Client: How does a nanobody grip a patch where aromatic side chains lie among exposed backbone groups and polar loops? My target is a six-bladed beta-propeller from Candidatus Marinimicrobia, possibly one domain of a larger protein.

The target sequence: METDSTGKIFVLDGLNRKVKIFSPELAFLSSFGTYDRTPGSFGFPKGITVSRDGFIFVSDAAFGNIQIFTQQGALLYFFGQTGWEQGEFILPTALSFDNEDRLYVVDQYNNRIQVFQYYAQP

The starting nanobody: QVQLQESGGGLVQAGGSLRLSCAASAAVSSLNQVGWYRQAPGKERAAAAAATRGGGTAAADSVKGRFTISRDNAKNTVYLQMNSLKPEDTAVYYCAADLNLRLMYDYWGQGTQVTVSS

Co-folded model of the target and the binder:
Amino acid sequence: METDSTGKIFVLDGLNRKVKIFSPELAFLSSFGTYDRTPGSFGFPKGITVSRDGFIFVSDAAFGNIQIFTQQGALLYFFGQTGWEQGEFILPTALSFDNEDRLYVVDQYNNRIQVFQYYAQP
Amino acid sequence: QVQLQESGGGLVQAGGSLRLSCAASAAVSSLNQVGWYRQAPGKERAAAAAATRGGGTAAADSVKGRFTISRDNAKNTVYLQMNSLKPEDTAVYYCAADLNLRLMYDYWGQGTQVTVSS
Repeated sequence: METDSTGKIFVLDGLNRKVKIFSPELAFLSSFGTYDRTPGSFGFPKGITVSRDGFIFVSDAAFGNIQIFTQQGALLYFFGQTGWEQGEFILPTALSFDNEDRLYVVDQYNNRIQVFQYYAQP
Repeated sequence: QVQLQESGGGLVQAGGSLRLSCAASAAVSSLNQVGWYRQAPGKERAAAAAATRGGGTAAADSVKGRFTISRDNAKNTVYLQMNSLKPEDTAVYYCAADLNLRLMYDYWGQGTQVTVSS
């Protein structure tokens, strides 16, 4: 589970293909996500993190990508495809940001961690 | 520096179709990712569809099966085919592109209005 700057709690329910959002007091606020065989939905979501400006990053092992959403569940951006090149993934799993907005992605079947610099939109 | 120019917006009846075009000042084949975004009144800008250089595509749940993104490298143009339009598709549509993987789009068009009447 991950938190944003206001203390909201974000949980990836991978089996139900949902991101669930709770208040800091653990009250359910909302959820988003649907299963589909194509990117933009969730195929096999594995990891979640939240940027410091409040956007939700979800890794998806079925698509070999990272998808970025608003807290209302609107897709903003995606990157990656199944592969071994830079910016491609084979079984992307855990995600996390450091204090300098660098996104760390565990690229499990490529036996590496890839690091990306995140730039918040102006 | 890449300039993007949208065209093809307009007023259409629900159930109709439109094709948006986005002309690029640089070769479309040199762009890393291209996308179509929309912003409805009172809402944040959100992706409708996007495509990578490698041919992978993604679409928002609300438009899957109805909207198709494509690139035409010979014409330096990105298209959005919009079918089975609904009033909730009413928005300003923006073309966007990036050259590098920076987790954000570098270039945006000025937008084209699509209005779907019921």

Consultant: It has to cover greasy surface without burying polar groups that lack partners. Every structure here is a model, and every verdict on binding is computed, not measured. Numbering runs sequentially along each chain, without an antibody scheme. Mutations are always in the binder, and the parent is the best design so far.

Client: In CDR3, Met104 rests on the target's Tyr119 and Gln121, and Tyr105 on its Tyr77. What do Met104 to Arg and Tyr105 to Phe do?

Consultant: Predicted affinity rises sharply, making this variant the parent. Arg104 keeps the Tyr119 contact and hydrogen-bonds to the target's Ala120 backbone, while Phe105 stays on Tyr77. The binder's Arg102 also gains a backbone hydrogen bond with Tyr119. Better anchoring of the loop may explain the gain, though neither mutation is isolated.

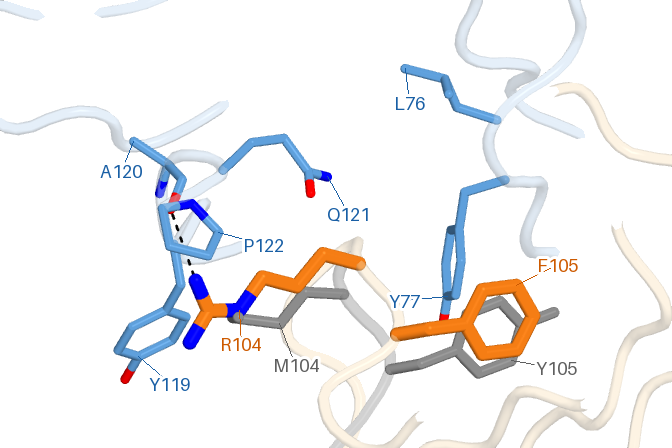
Met104 to Arg and Tyr105 to Phe near target Tyr77, Tyr119 and Ala120, with old side chains gray, new ones orange and the target blue. Only one of the repeated predictions is pictured each time, with dashes for its possible hydrogen bonds; some don't hold up in repeat predictions, and the text doesn't count them.

Client: Arg102 both packs against Tyr119 and pairs with its backbone. What about Arg102 to Glu?

Consultant: It ranks far lower. Glutamate still touches Tyr119, but the backbone bond disappears. Arginine's long, positive side chain may help position the loop for that bond.

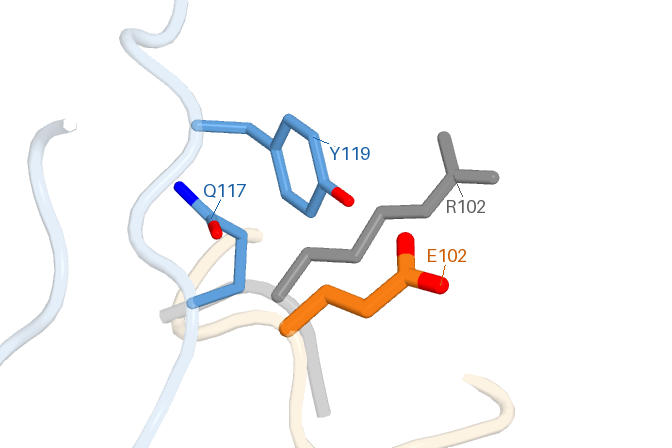
Arg102 to Glu beside target Gln117 and Tyr119.

Client: Gly54 in CDR2 grazes the target's Gln81, and Asn100 in CDR3 has no stable partner. How do Gly54 to Asp and Asn100 to Glu fare?

Consultant: The variant ranks higher and becomes the parent. Asp54 hydrogen-bonds to Gln81, although it sits near the target's similarly charged Glu88. Glu100 makes no lasting contact, and the source of the gain is unclear from this pair.

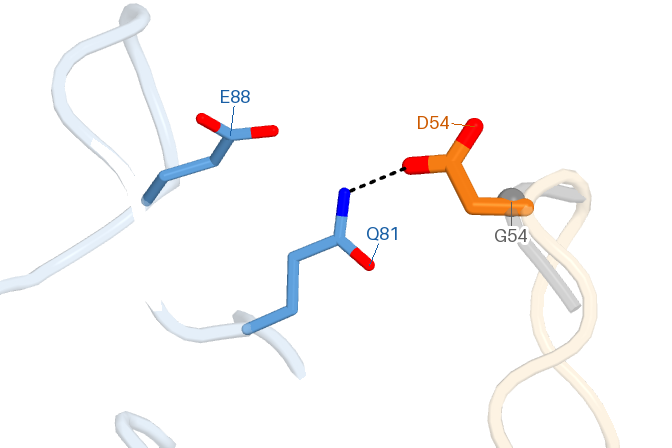
Gly54 to Asp with target Gln81 and Glu88.

Client: Phe105 lies against the target's Tyr77. And Phe105 to Val?

Consultant: That outperforms the parent in silico and is carried forward. Valine keeps the contact, and the binder's Asn32 hydrogen-bonds to Tyr77. A compact hydrophobic group probably fits more easily beside that ring.

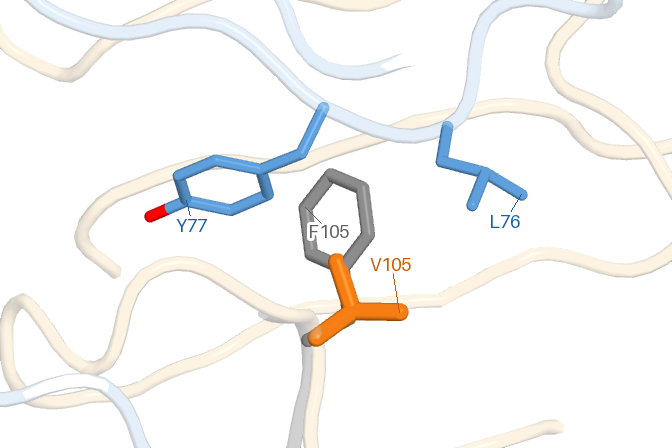
Phe105 to Val beside target Leu76 and Tyr77.

Client: Ala59 in CDR2 pairs backbones with the target's Pro39. The binder's Leu103 nestles among target Phe79, Leu103, Phe116 and Tyr118. What of Ala59 to Val with Leu103 to Ile?

Consultant: Predicted affinity falls steeply. Val59 keeps the backbone bond, and Ile103 even adds the target's Phe57 and Tyr77, so these contacts don't explain it. The binder's Asn32 and Leu101 both lose Tyr77, hinting that one of the branched replacements shifts the fit.

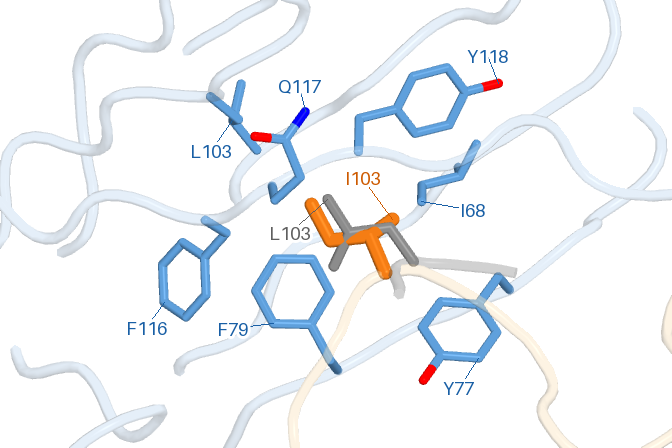
Leu103 to Ile among target Tyr77, Phe79, Phe116 and Tyr118.

Client: Asp98 in CDR3 touches and hydrogen-bonds to the target's Tyr77. Suppose Asp98 to Asn accompanies Arg102 to Asp, at the Tyr119 contact?

Consultant: The pair ranks far lower, with no reliable binding geometry. Asparagine is a weaker acceptor for a tyrosine hydroxyl, and position 102 again turns acidic. Either could be responsible.

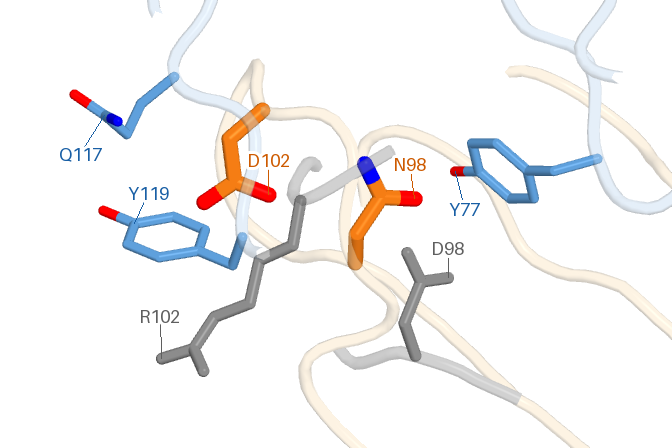
Asp98 to Asn and Arg102 to Asp with target Tyr77, Gln117 and Tyr119.

Client: Thr52 in CDR2 meets the target's Phe78, while Leu101 covers its Tyr77, Phe79 and Phe116. How about Thr52 to Tyr and Leu101 to Ile?

Consultant: This underperforms heavily in silico. Tyr52 still meets Phe78, but Ile101 loses Tyr77, as does the binder's Val105. Leucine's shape may bridge these rings better, though the bulky tyrosine could also be at fault.

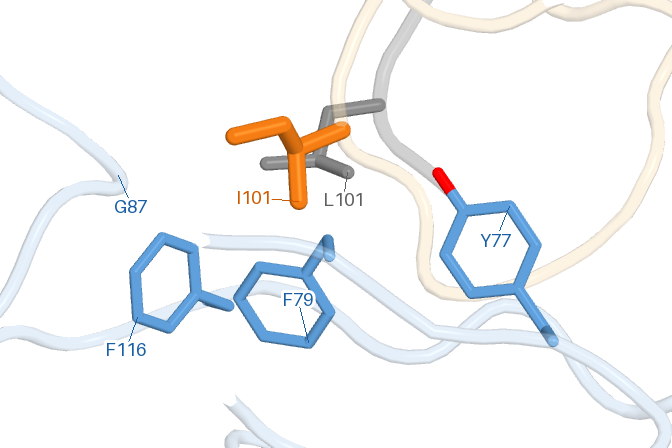
Leu101 to Ile near target Tyr77, Phe79 and Phe116.

Client: The binder's Thr57 only brushes target Pro39 and Phe78. What happens with Thr57 to Phe plus Asp98 to Asn, at the Tyr77 hydrogen bond?

Consultant: It ranks much lower, and the model cannot place it with confidence. Asn98 recurs in a poor variant, which casts suspicion on losing the carboxylate without isolating that change.

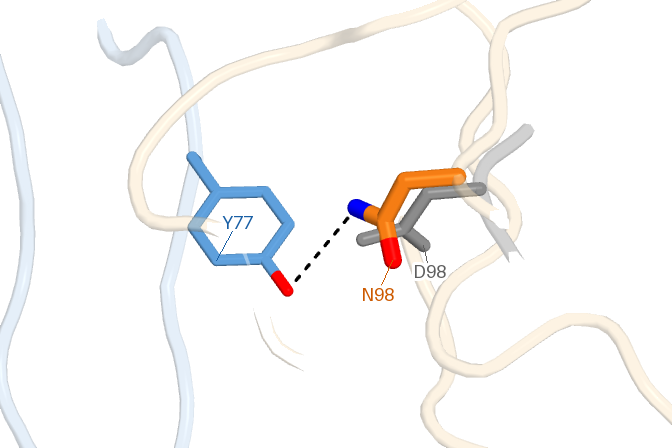
Asp98 to Asn beside target Tyr77.

Client: Ala51 in CDR2 skims the target's Phe78, and Val105 sits on its Tyr77. What follows from Ala51 to Val and Val105 to Phe?

Consultant: Predicted affinity falls. Val51 finds no steady partner. Phe105 reaches Tyr77, but the binder's Leu103 slips away from target Leu103 and Phe116. This fits the earlier preference for valine at 105, although Val51 may contribute.

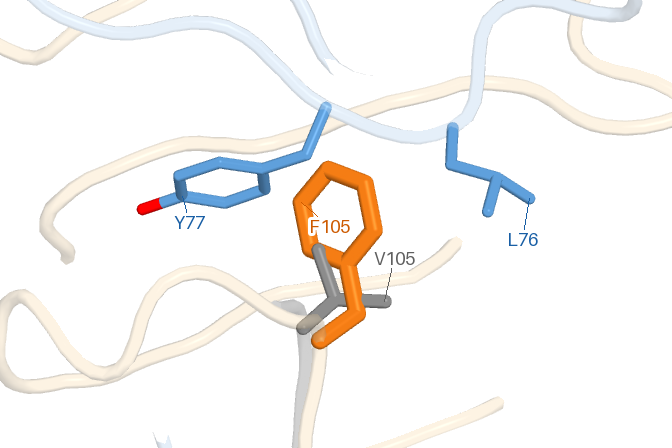
Val105 to Phe beside target Leu76 and Tyr77.

Client: Back to Arg102, against the target's Tyr119. What does Arg102 to Trp give?

Consultant: A far lower ranking, and no dependable pose. Tryptophan is not acidic, so avoiding negative charge is insufficient. The position seems to need arginine's flexible reach, its positive charge, or both.

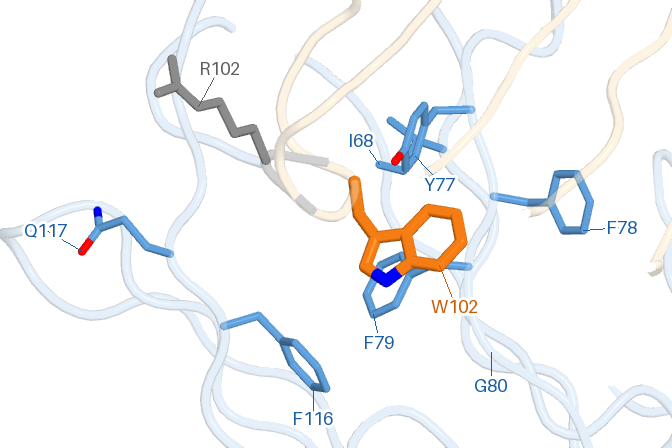
Arg102 to Trp, overlaid on the parent's pose, near target Tyr77, Phe79, Phe116 and Gln117.

Client: Gln33 in CDR1 lies on target Tyr77 and Phe78 and bonds to the Phe78 backbone. Ala58 in CDR2 touches Pro39 and Phe78. And Gln33 to Ala with Ala58 to Thr?

Consultant: Predicted affinity drops greatly, and the placement becomes uncertain. Alanine cannot make glutamine's side-chain hydrogen bond, and threonine may crowd a snug spot. Their effects can't be separated.

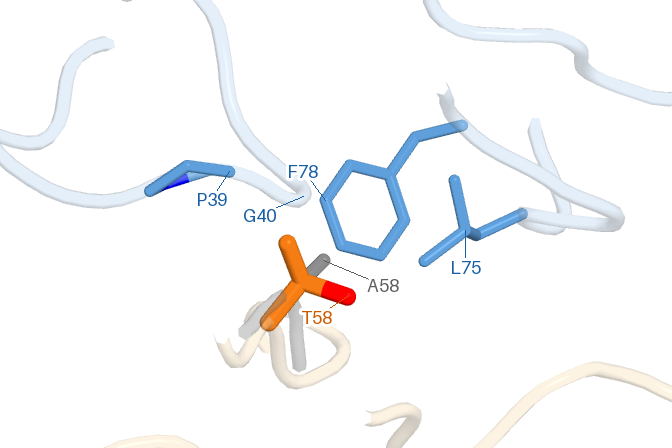
Ala58 to Thr, superimposed on the parent's pose, near target Pro39 and Phe78.

Client: Gly56 in CDR2 hardly reaches the target's Phe78. What about Gly56 to Ser?

Consultant: The ranking is essentially unchanged, so the parent stays. Serine now packs against Phe78, but this small polar group apparently adds little.

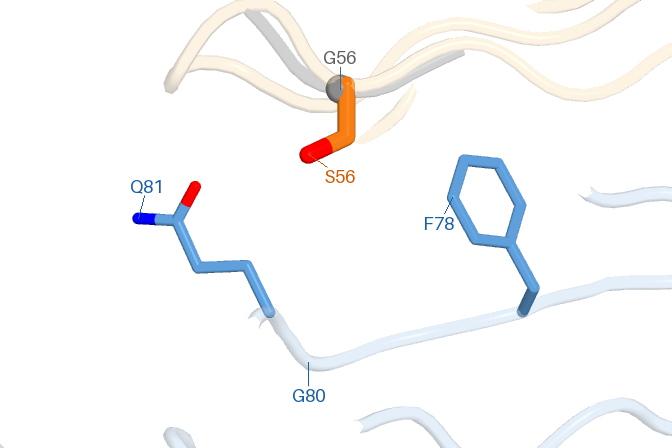
Gly56 to Ser near target Phe78, Gly80 and Gln81.

Client: Val28 in CDR1 has no regular partner. In this parent, Arg104 bonds to the target's Tyr119 backbone and rests on Tyr119 and Gln121. How do Val28 to Ile and Arg104 to Tyr compare?

Consultant: They rank far below it, without a trustworthy pose. Tyr104 is the likelier cause, since a rigid ring would struggle to copy arginine's reach to the backbone, but Ile28 isn't excluded.

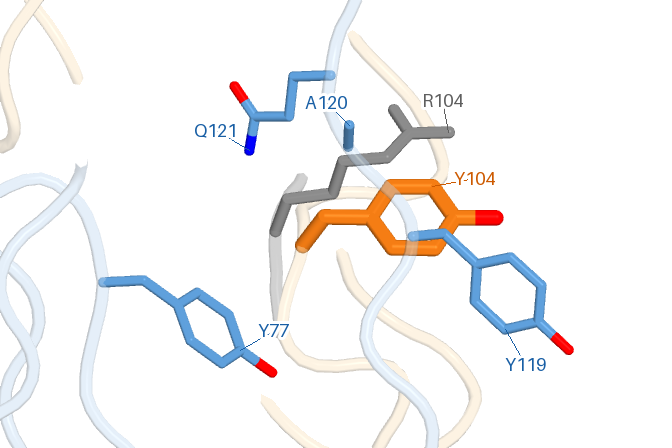
Arg104 to Tyr near target Tyr119, Ala120 and Gln121.

Client: Val105 packs against the target's Tyr77. What about Val105 to Thr?

Consultant: In silico, it underperforms by a wide margin. Threonine only grazes target Leu76 and Tyr77, and the binder's Leu103 loses some pocket contacts. Since a hydroxyl replaces a methyl of similar size, the spot probably needs hydrophobicity as well as compactness.

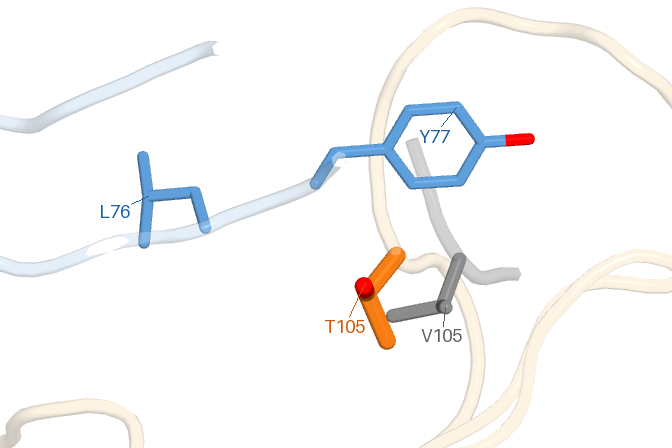
Val105 to Thr beside target Leu76 and Tyr77.

Client: Leu101 spans target Tyr77, Phe79 and Phe116, while Arg102 holds Tyr119. What of Leu101 to Ile and Arg102 to Val?

Consultant: The variant ranks much lower, with no convincing arrangement on the target. Adjacent beta-branched residues may distort the loop, though losing arginine could be enough.

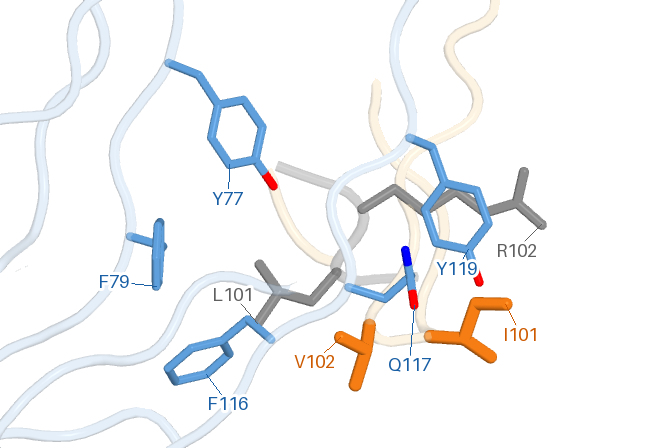
Leu101 to Ile and Arg102 to Val, laid over the parent's pose, near target Tyr77, Phe79, Phe116 and Tyr119.

Client: Take Gly56 to Ser, at the edge of the target's Phe78, with Leu103 to Phe, in the pocket by its Phe79, Phe116 and Tyr118.

Consultant: Predicted affinity holds about level, and the parent stands. Ser56 touches Phe78. Phe103 keeps those pocket rings and adds target Tyr77 and Gln117, while losing target Leu103. As Ser56 alone is neutral, the pocket appears to accept phenylalanine without rewarding it.

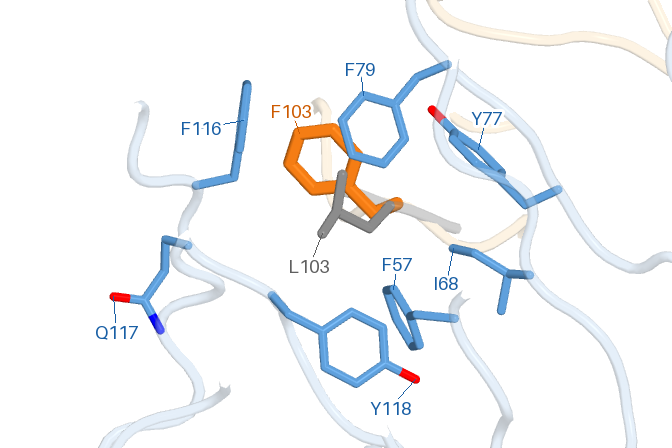
Leu103 to Phe among target Tyr77, Phe79, Phe116, Gln117 and Tyr118.

Client: And Ala51 to Thr, on the fringe of the target's Phe78, together with Leu103 to Ala in that pocket?

Consultant: That ranks far lower and yields no credible pose. Alanine would leave the hydrophobic pocket largely empty, the likelier explanation, though Thr51 may matter too.

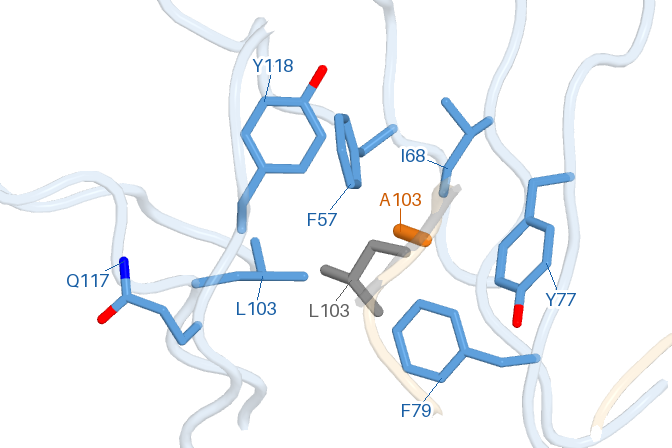
Leu103 to Ala near target Phe57, Ile68, Phe79 and Tyr118.

Client: What about Asp98 to Val, at the bond to the target's Tyr77, with Leu103 to Tyr in the same pocket?

Consultant: There is a large fall in predicted affinity, and the pose is unresolved. Valine's side chain cannot hydrogen-bond, and tyrosine may bury an unpaired hydroxyl. Either might account for it.

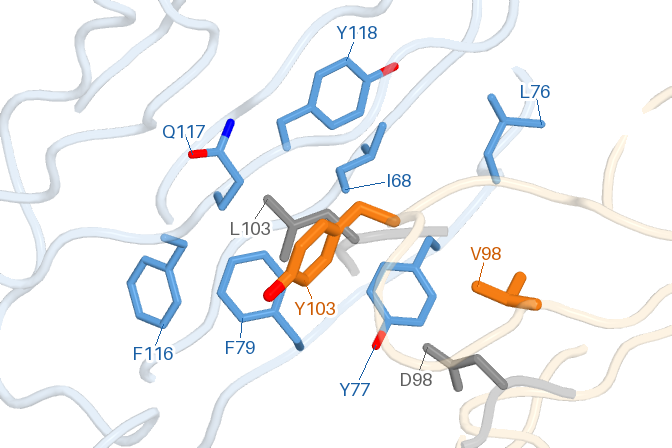
Asp98 to Val and Leu103 to Tyr near target Tyr77, Phe79, Phe116 and Tyr118.

Client: Asp54 sits near the target's Glu88, and Gly56 just reaches its Phe78. How do Asp54 to Gly and Gly56 to Ser fare?

Consultant: They rank about even with the parent, which is retained. Gly54 grazes the target's Gln81, and Ser56 meets Phe78. Asp54 thus looks dispensable, suggesting that Glu100 supplied the earlier gain, though its contacts don't show how.

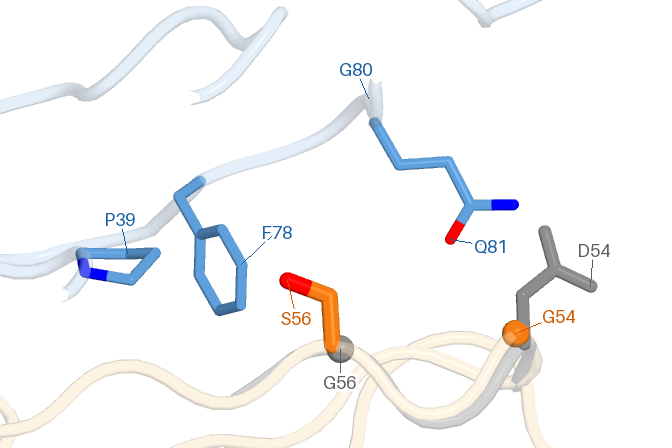
Asp54 to Gly and Gly56 to Ser near target Phe78, Gly80 and Gln81.

Client: Which design is best overall?

Consultant: The one carrying Gly54 to Asp, Asn100 to Glu, Met104 to Arg and Tyr105 to Val. It ranks far higher than the start, with a confidently modelled interface.

Its sequence: QVQLQESGGGLVQAGGSLRLSCAASAAVSSLNQVGWYRQAPGKERAAAAAATRDGGTAAADSVKGRFTISRDNAKNTVYLQMNSLKPEDTAVYYCAADLELRLRVDYWGQGTQVTVSS

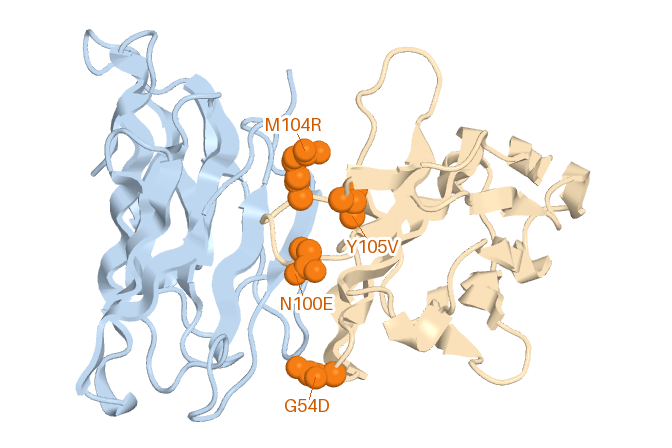
The final complex, with the target pale blue, the binder pale orange and side chains that differ from the start as orange spheres.

Client: So what does this target want?

Consultant: The predictions favor a CDR3 that covers the target's aromatic patch: Leu101 across Tyr77, Phe79 and Phe116, leucine or phenylalanine at 103 in the pocket, and compact, hydrophobic Val105 on Tyr77. Polar anchors surround them, with the binder's Asn32 and Asp98 bonding to Tyr77, Gln33 to the Phe78 backbone, and Arg102 and Arg104 holding Tyr119.

The modelled framework contributes too, although these residues are never varied. Its Tyr37 and Ala47 bond to the backbone of target Leu76 and Leu75, and its Lys64 forms a salt bridge with target Asp36.

Binder positions 54 and 56 tolerate the small changes tried. The clearest things to avoid are replacing Arg102 and putting polar threonine at 105. On evidence from paired mutations only, the predictions also disfavor losing Gln33, Asp98 or Arg104, isoleucine at 101, and alanine, isoleucine or tyrosine at 103.